# Substitutions in a nanobody against a Thermoproteota nucleotidyltransferase domain

A tyrosine, the second of an adjacent pair, sits on a helix of the target, a polymerase beta nucleotidyltransferase domain-containing protein from Thermoproteota. Such a residue can offer a binder both an aromatic face and a hydroxyl.

The target sequence, possibly one domain of the protein, was: MDKGIYDCFRSIASKYGLRYLVVYGSHAGGYAGPHSDYDVAVKAGRNLSLVERGLILSMLEKCAGRRVDLLVIDDWNPIAVWEALSNGDLIYYCGRECLNEYYEDLAKAIDEVADLEPLIKLFRREMHYALTRSGGKNF

The starting binder, a 113-residue nanobody, was: QVQLQESGGGLVQPGGSLRLSCAASGTTVSSNPMGWYRQAPGKERELVASIISNGITNYAESVEGRFTISRDNVKNTLYLQMNSLKPEDTAMYYCRDYRTFSWGQGTQVTVSS

The predicted pose of the binder on its target:
Amino acid sequence: MDKGIYDCFRSIASKYGLRYLVVYGSHAGGYAGPHSDYDVAVKAGRNLSLVERGLILSMLEKCAGRRVDLLVIDDWNPIAVWEALSNGDLIYYCGRECLNEYYEDLAKAIDEVADLEPLIKLFRREMHYALTRSGGKNF
Amino acid sequence: QVQLQESGGGLVQPGGSLRLSCAASGTTVSSNPMGWYRQAPGKERELVASIISNGITNYAESVEGRFTISRDNVKNTLYLQMNSLKPEDTAMYYCRDYRTFSWGQGTQVTVSS
Repeated sequence: MDKGIYDCFRSIASKYGLRYLVVYGSHAGGYAGPHSDYDVAVKAGRNLSLVERGLILSMLEKCAGRRVDLLVIDDWNPIAVWEALSNGDLIYYCGRECLNEYYEDLAKAIDEVADLEPLIKLFRREMHYALTRSGGKNF
Repeated sequence: QVQLQESGGGLVQPGGSLRLSCAASGTTVSSNPMGWYRQAPGKERELVASIISNGITNYAESVEGRFTISRDNVKNTLYLQMNSLKPEDTAMYYCRDYRTFSWGQGTQVTVSS
């Protein structure tokens, strides 16, 4: 139902030469309220300067008429990338190479998060045990 | 708990066809990004085909034009139709749900004359 906004986002992605753009969060899930922020993830395939990031964000917010939370995939936080790409709608990509890159990035992120899961579970178990044994002092 | 169960593998002659199935429970195949991977002896697991929530598909270059990924929302099942099979396609094939990190146990495909 955000067709006009999505077309505007695609225009921005094309203007800045982005490789792909994903909308995720509540708007992708269909549970957005009237004031919900847009969550947008972009892949540039190059280092975006702080100025470029600000310009892209500003233009996306103008399209949406509300706040946008911008994730730059190139910064590579595997948990954030996995969340965005696995839960979101891929609404723009610059052709076959960029579509391939989206799938490669998703697969890489899921592998990296999966490799961390046993350590995350072990850490949580050790922290819980320490807190219950030591009388529950908060960190 | 998510469970993924692959089936449909087997021994087939070069040029033959197989259809792999991945039956899912505890997750929804129709709306999740899903993929098929394969692992040949002595090699790393590689992505073969993927499908995202809006139905866009992607294939490894080595299988494009020969393999087709699809899904059946009623059966909650992911498929891989494999045509024109080559000996190089011999591998253990796995399905994966990208949202839940789940793998199936795998189904063996062997292409041999």

Every structure and binding effect here was computed, and none was measured. Numbering runs sequentially along each chain and follows no antibody scheme. Each variant was made from the best design so far, called the parent. The first parent could not be placed on the target with confidence.

1. The predicted outcome of I56T, in CDR2, was a loss of binding. Threonine is smaller and more polar than isoleucine, but neither design had a reliable pose, so no contact explained the loss.

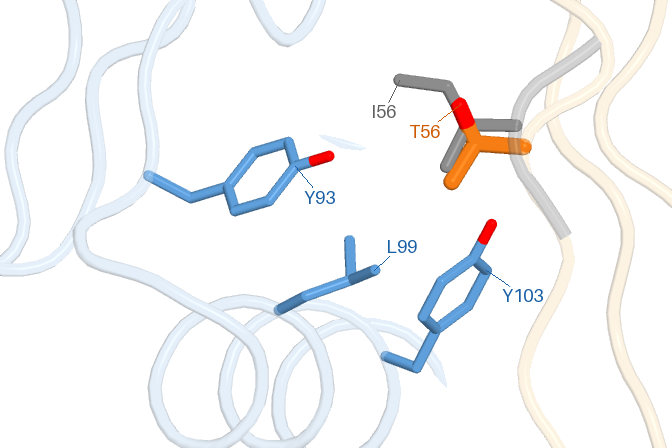
I56T near target Y93, L99 and Y103, with the old side chain gray, the new one orange and target residues blue. Only one of the repeated predictions is pictured each time, with dashes for its possible hydrogen bonds; a bond that most other predictions lack is treated as absent in the text.

2. With D97Y in CDR3, predicted binding deteriorated versus the parent. A large aromatic ring replaced a short acid, and the binder's placement stayed too uncertain to interpret.

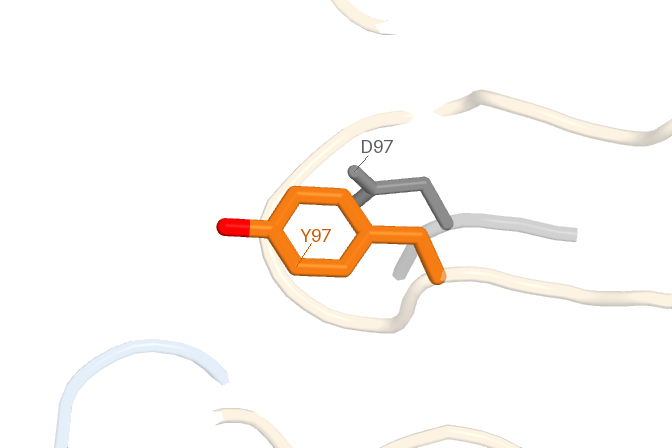
D97Y, with no target residue close enough to be drawn.

3. Carrying N54Y in CDR2, the binder was impaired in modelled binding. This ring, replacing a small amide, also failed to produce a defined interface.

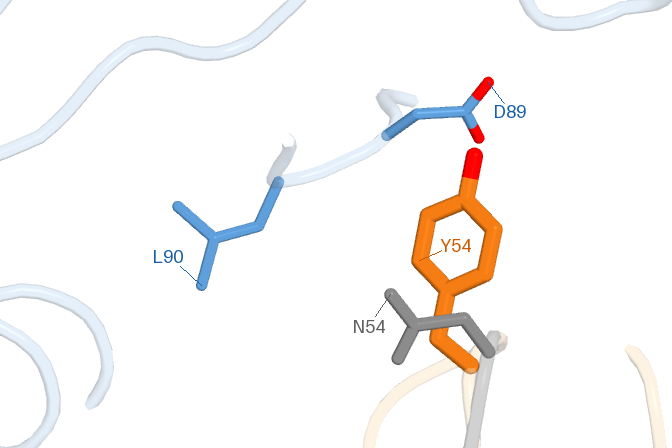
N54Y with target D89 and L90.

4. The binder was altered by I52L in CDR2 and by Y98I and R99K in CDR3, and its predicted grip loosened. With three substitutions and no trustworthy pose, none could be singled out. The starting design remained the parent.

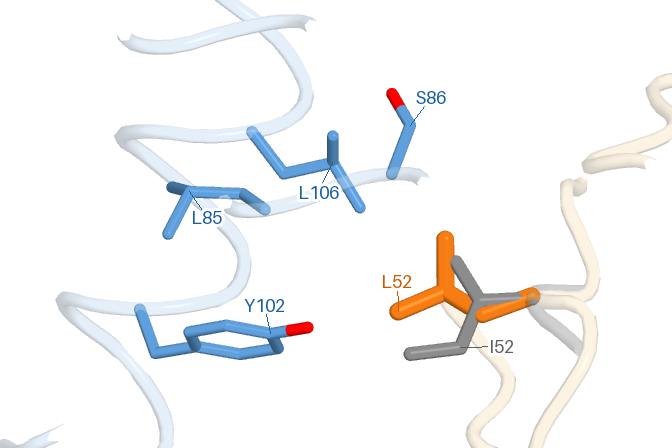
I52L, with the old binder laid onto the new pose, beside target L85, S86, Y102 and L106.

5. The outcome of S50G, in CDR2, was a large gain in predicted binding. For the first time the nanobody took up a confident pose, in which G50 only grazed target Y103. So slight a contact suggested that the benefit came from removing the serine side chain, perhaps leaving room for the tyrosine or freeing the backbone. This variant became the parent.

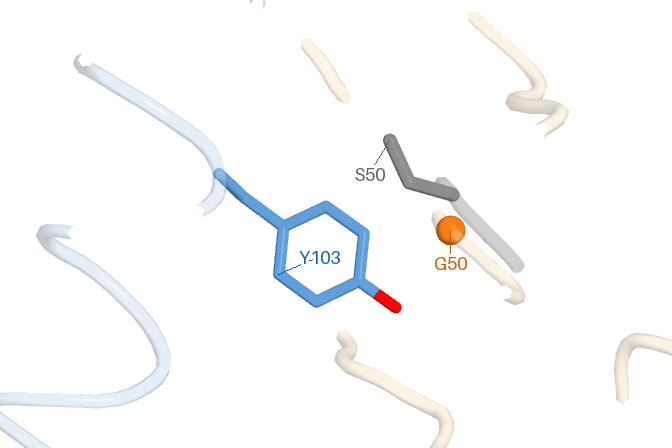
S50G with target Y103.

6. With R99L in CDR3, computed binding deteriorated sharply. The arginine had lain against target S86 and N87 and hydrogen-bonded to N87, whereas the leucine variant had no dependable pose. A shorter, apolar side chain probably could not satisfy this polar patch, and R99 stayed.

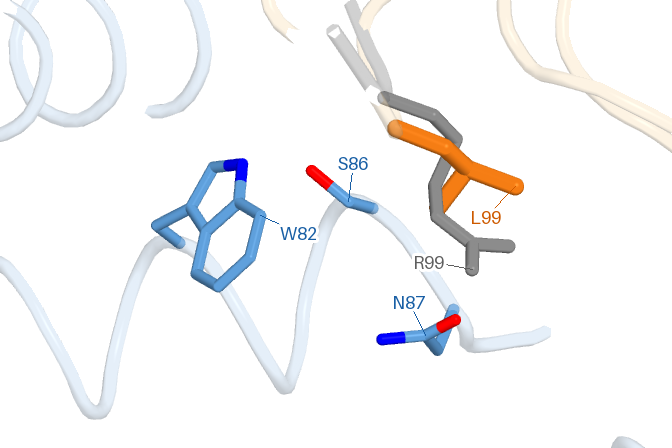
R99L with target W82, S86 and N87.

7. Carrying S53R in CDR2, the binder was improved in predicted binding. Serine had only brushed target G88 and D89. Arginine formed a salt bridge with D89 and a hydrogen bond to the backbone of target N87, so its reach and positive charge apparently suited the spot. The substitution was carried forward.

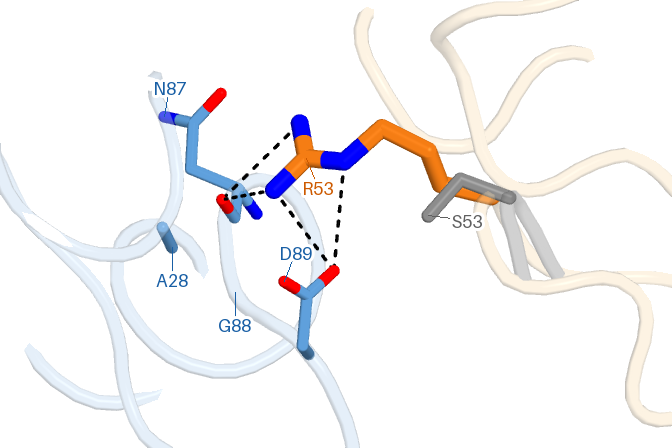
S53R with target A28, N87, G88 and D89.

8. The binder was altered by I52L in CDR2 and by Y98W and T100N in CDR3, and its modelled grip tightened. L52 rested against target L90, Y102 and Y103, as isoleucine had. W98 kept the backbone hydrogen bond to target W82, while its packing shifted from L106 and A107 to Y103, L106 and I110. Binder residue 100 still hardly reached target I110. Elsewhere, G50 gained a backbone hydrogen bond to target Y103 and binder R96 met target I110, while R99 lost its hydrogen bond to target N87. No single substitution could be credited, and all three entered the parent.

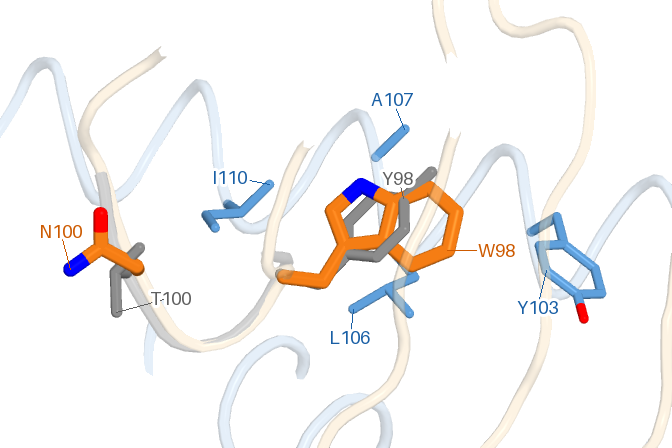
Y98W and T100N with target Y103, L106, A107 and I110.

9. The outcome of G50S, R53S and R99K together was a large loss of predicted binding. In the parent, G50 bonded to target Y103, and R53 held target D89 and the backbones of A28 and N87. R99 lay along target W82, S86 and N87, with a hydrogen bond to S86 and a salt bridge to E83. The variant could not be placed reliably and was dropped, leaving each substitution's share unresolved.

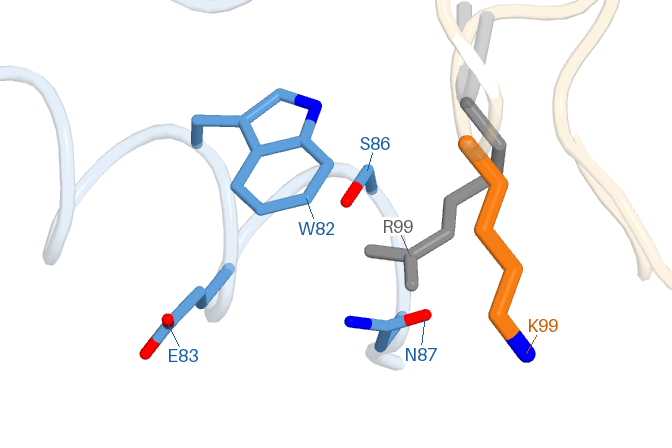
R99K with target W82, E83, S86 and N87.

10. With N58D in CDR2, modelled binding fell below the parent's. Asparagine had packed against target L99, N100 and Y103 and hydrogen-bonded to N100. Aspartate kept most of this, adding a salt bridge to target R96 and a bond to the backbone of target N100. The contacts therefore did not explain the loss, though partly burying a charge may have been costly. N58 was retained.

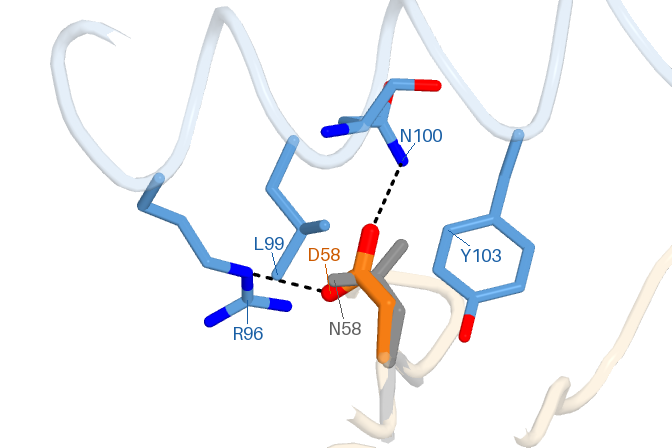
N58D with target R96, L99, N100 and Y103.

11. Carrying N58W, the binder was essentially unchanged in predicted binding. Tryptophan preserved the packing against target L99 and Y103 and the hydrogen bond to target N100, and binder I56 now reached target L90. The position seemed to tolerate bulk better than negative charge, but the parent stood.

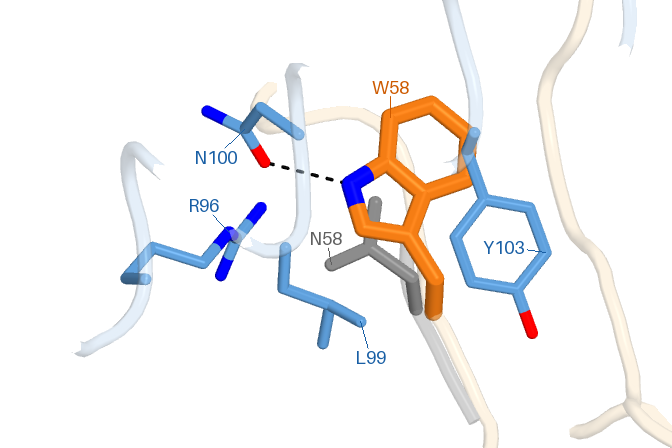
N58W with target R96, L99, N100 and Y103.

12. The binder was altered by G50D, N54D and R99A, and its computed grip loosened greatly. No credible pose remained. Aspartate could have crowded target Y103 at position 50 or disturbed the bond from N54 to the backbone of target L90, and alanine could not pair with target E83. Any of these might have contributed, and none was kept.

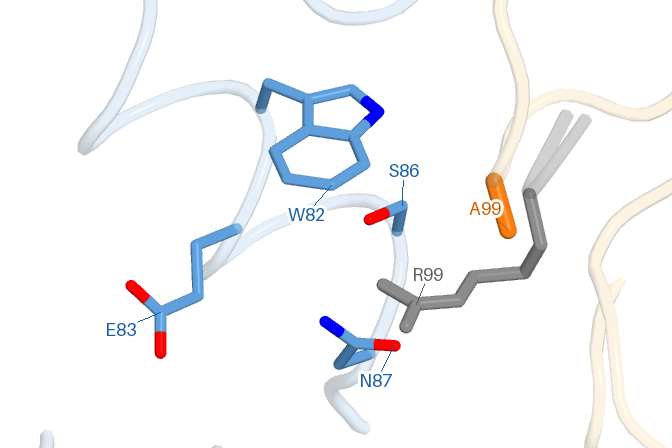
R99A with target W82, E83, S86 and N87.

13. The outcome of the reversion W98Y was no real change in predicted binding. Tyrosine kept the backbone bond to target W82 and the contact with L106, trading Y103 and I110 for A107. Either ring apparently served on this largely apolar surface, which argued against tryptophan alone explaining the gain in variant 8. The parent kept W98.

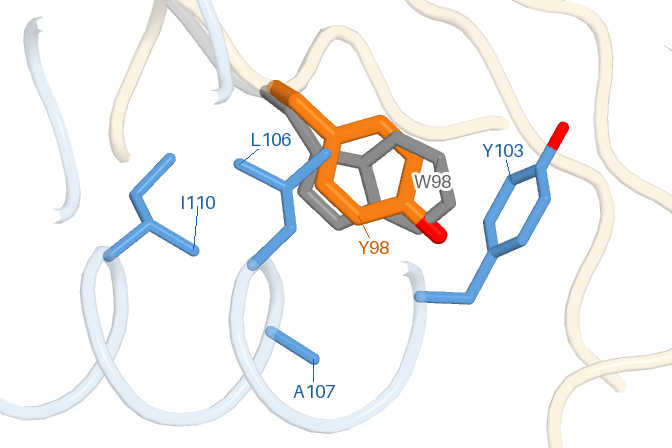
W98Y with target Y103, L106, A107 and I110.

14. With I56L, N58R and R99N, predicted binding deteriorated steeply. L56 kept its predecessor's contacts and added target Y93. R58 still bonded to target N100 but left L99, and binder Y59 lost its backbone bond to target R96. N99 hydrogen-bonded to target S86 but lacked the arginine's packing and its salt bridge to E83. That fitted the earlier losses at position 99, although the substitutions were not separated here. The parent was unchanged.

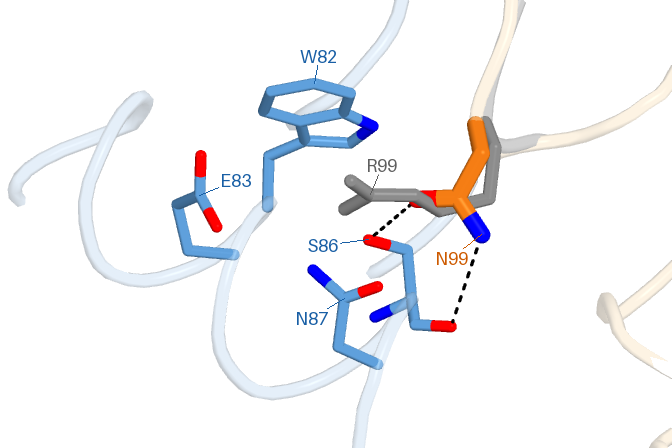
R99N with target W82, E83, S86 and N87.

15. Carrying L52T in CDR2, the binder was about level with the parent in modelled binding. Threonine sat against the same target residues, L90, Y102 and Y103, and added a backbone hydrogen bond to Y103, while R53 lost its bond to the backbone of target N87. Small gains and losses may have cancelled, and L52 stayed.

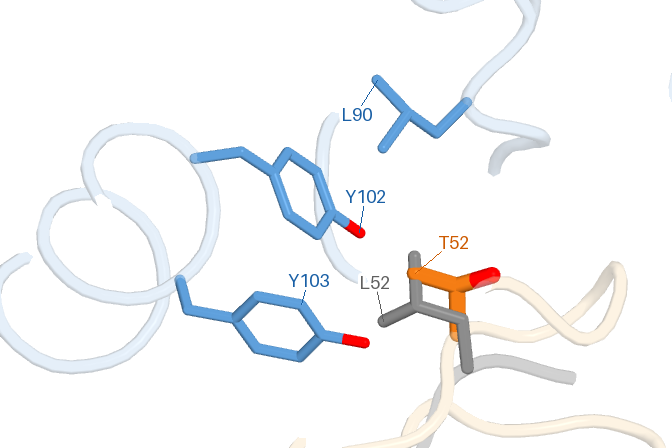
L52T with target L90, Y102 and Y103.

16. The binder was altered by F101S in CDR3, and its predicted grip weakened. Phenylalanine had spanned target W82, I110, V113, A114 and E117. Serine reached only I110, and binder W98 lost its own contact with that residue. Uncovering this mostly hydrophobic patch was the likely cost, and F101 was retained.

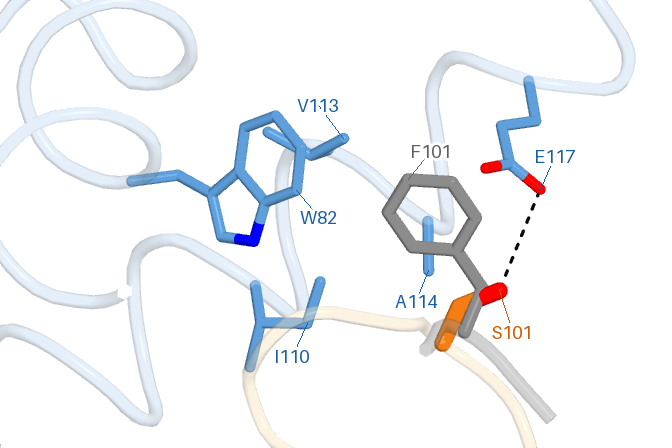
F101S with target W82, I110, V113, A114 and E117.

17. The outcome of G50S alone was a large loss of computed binding. Glycine had made a backbone hydrogen bond to target Y103, and with serine the whole pose became uncertain again. This mirrored variant 5 and suggested that even a small side chain fitted poorly here. It could also have sufficed for the loss in variant 9.

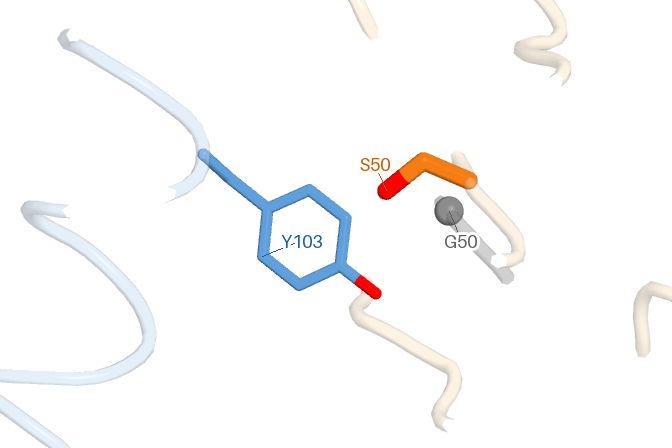
G50S with target Y103.

The best design overall was variant 8, carrying S50G, I52L, S53R, Y98W and T100N. It had a confidently modelled interface and was predicted to bind far better than the start.

Its sequence was: QVQLQESGGGLVQPGGSLRLSCAASGTTVSSNPMGWYRQAPGKERELVAGILRNGITNYAESVEGRFTISRDNVKNTLYLQMNSLKPEDTAMYYCRDWRNFSWGQGTQVTVSS

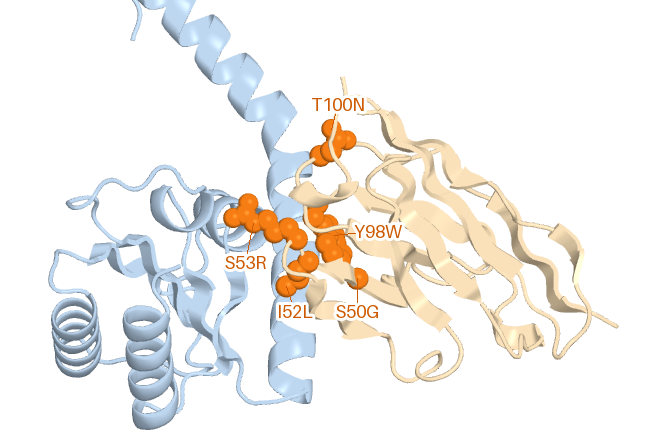
The whole final complex, with the target pale blue, the binder pale orange and side chains that differ from the start as orange spheres.

The predictions favored a binder that fitted CDR2 closely around target Y103 and laid CDR3 across the helical surface bearing target W82 and I110. The clearest preference was for glycine at binder position 50. Arginine was favored at 53, reaching target D89, and at 99, beside target E83, S86 and N87. Phenylalanine at 101 covered the hydrophobic patch around target I110. There was more freedom elsewhere: tryptophan or tyrosine at 98, leucine or threonine at 52, and asparagine or tryptophan at 58.

The changes the predictions disfavored were a side chain at 50, an acid at 58, a small polar residue at 101 and the loss of arginine at 99. Every variant lacking that arginine was expected to bind more weakly than its parent, although only leucine was tried there on its own.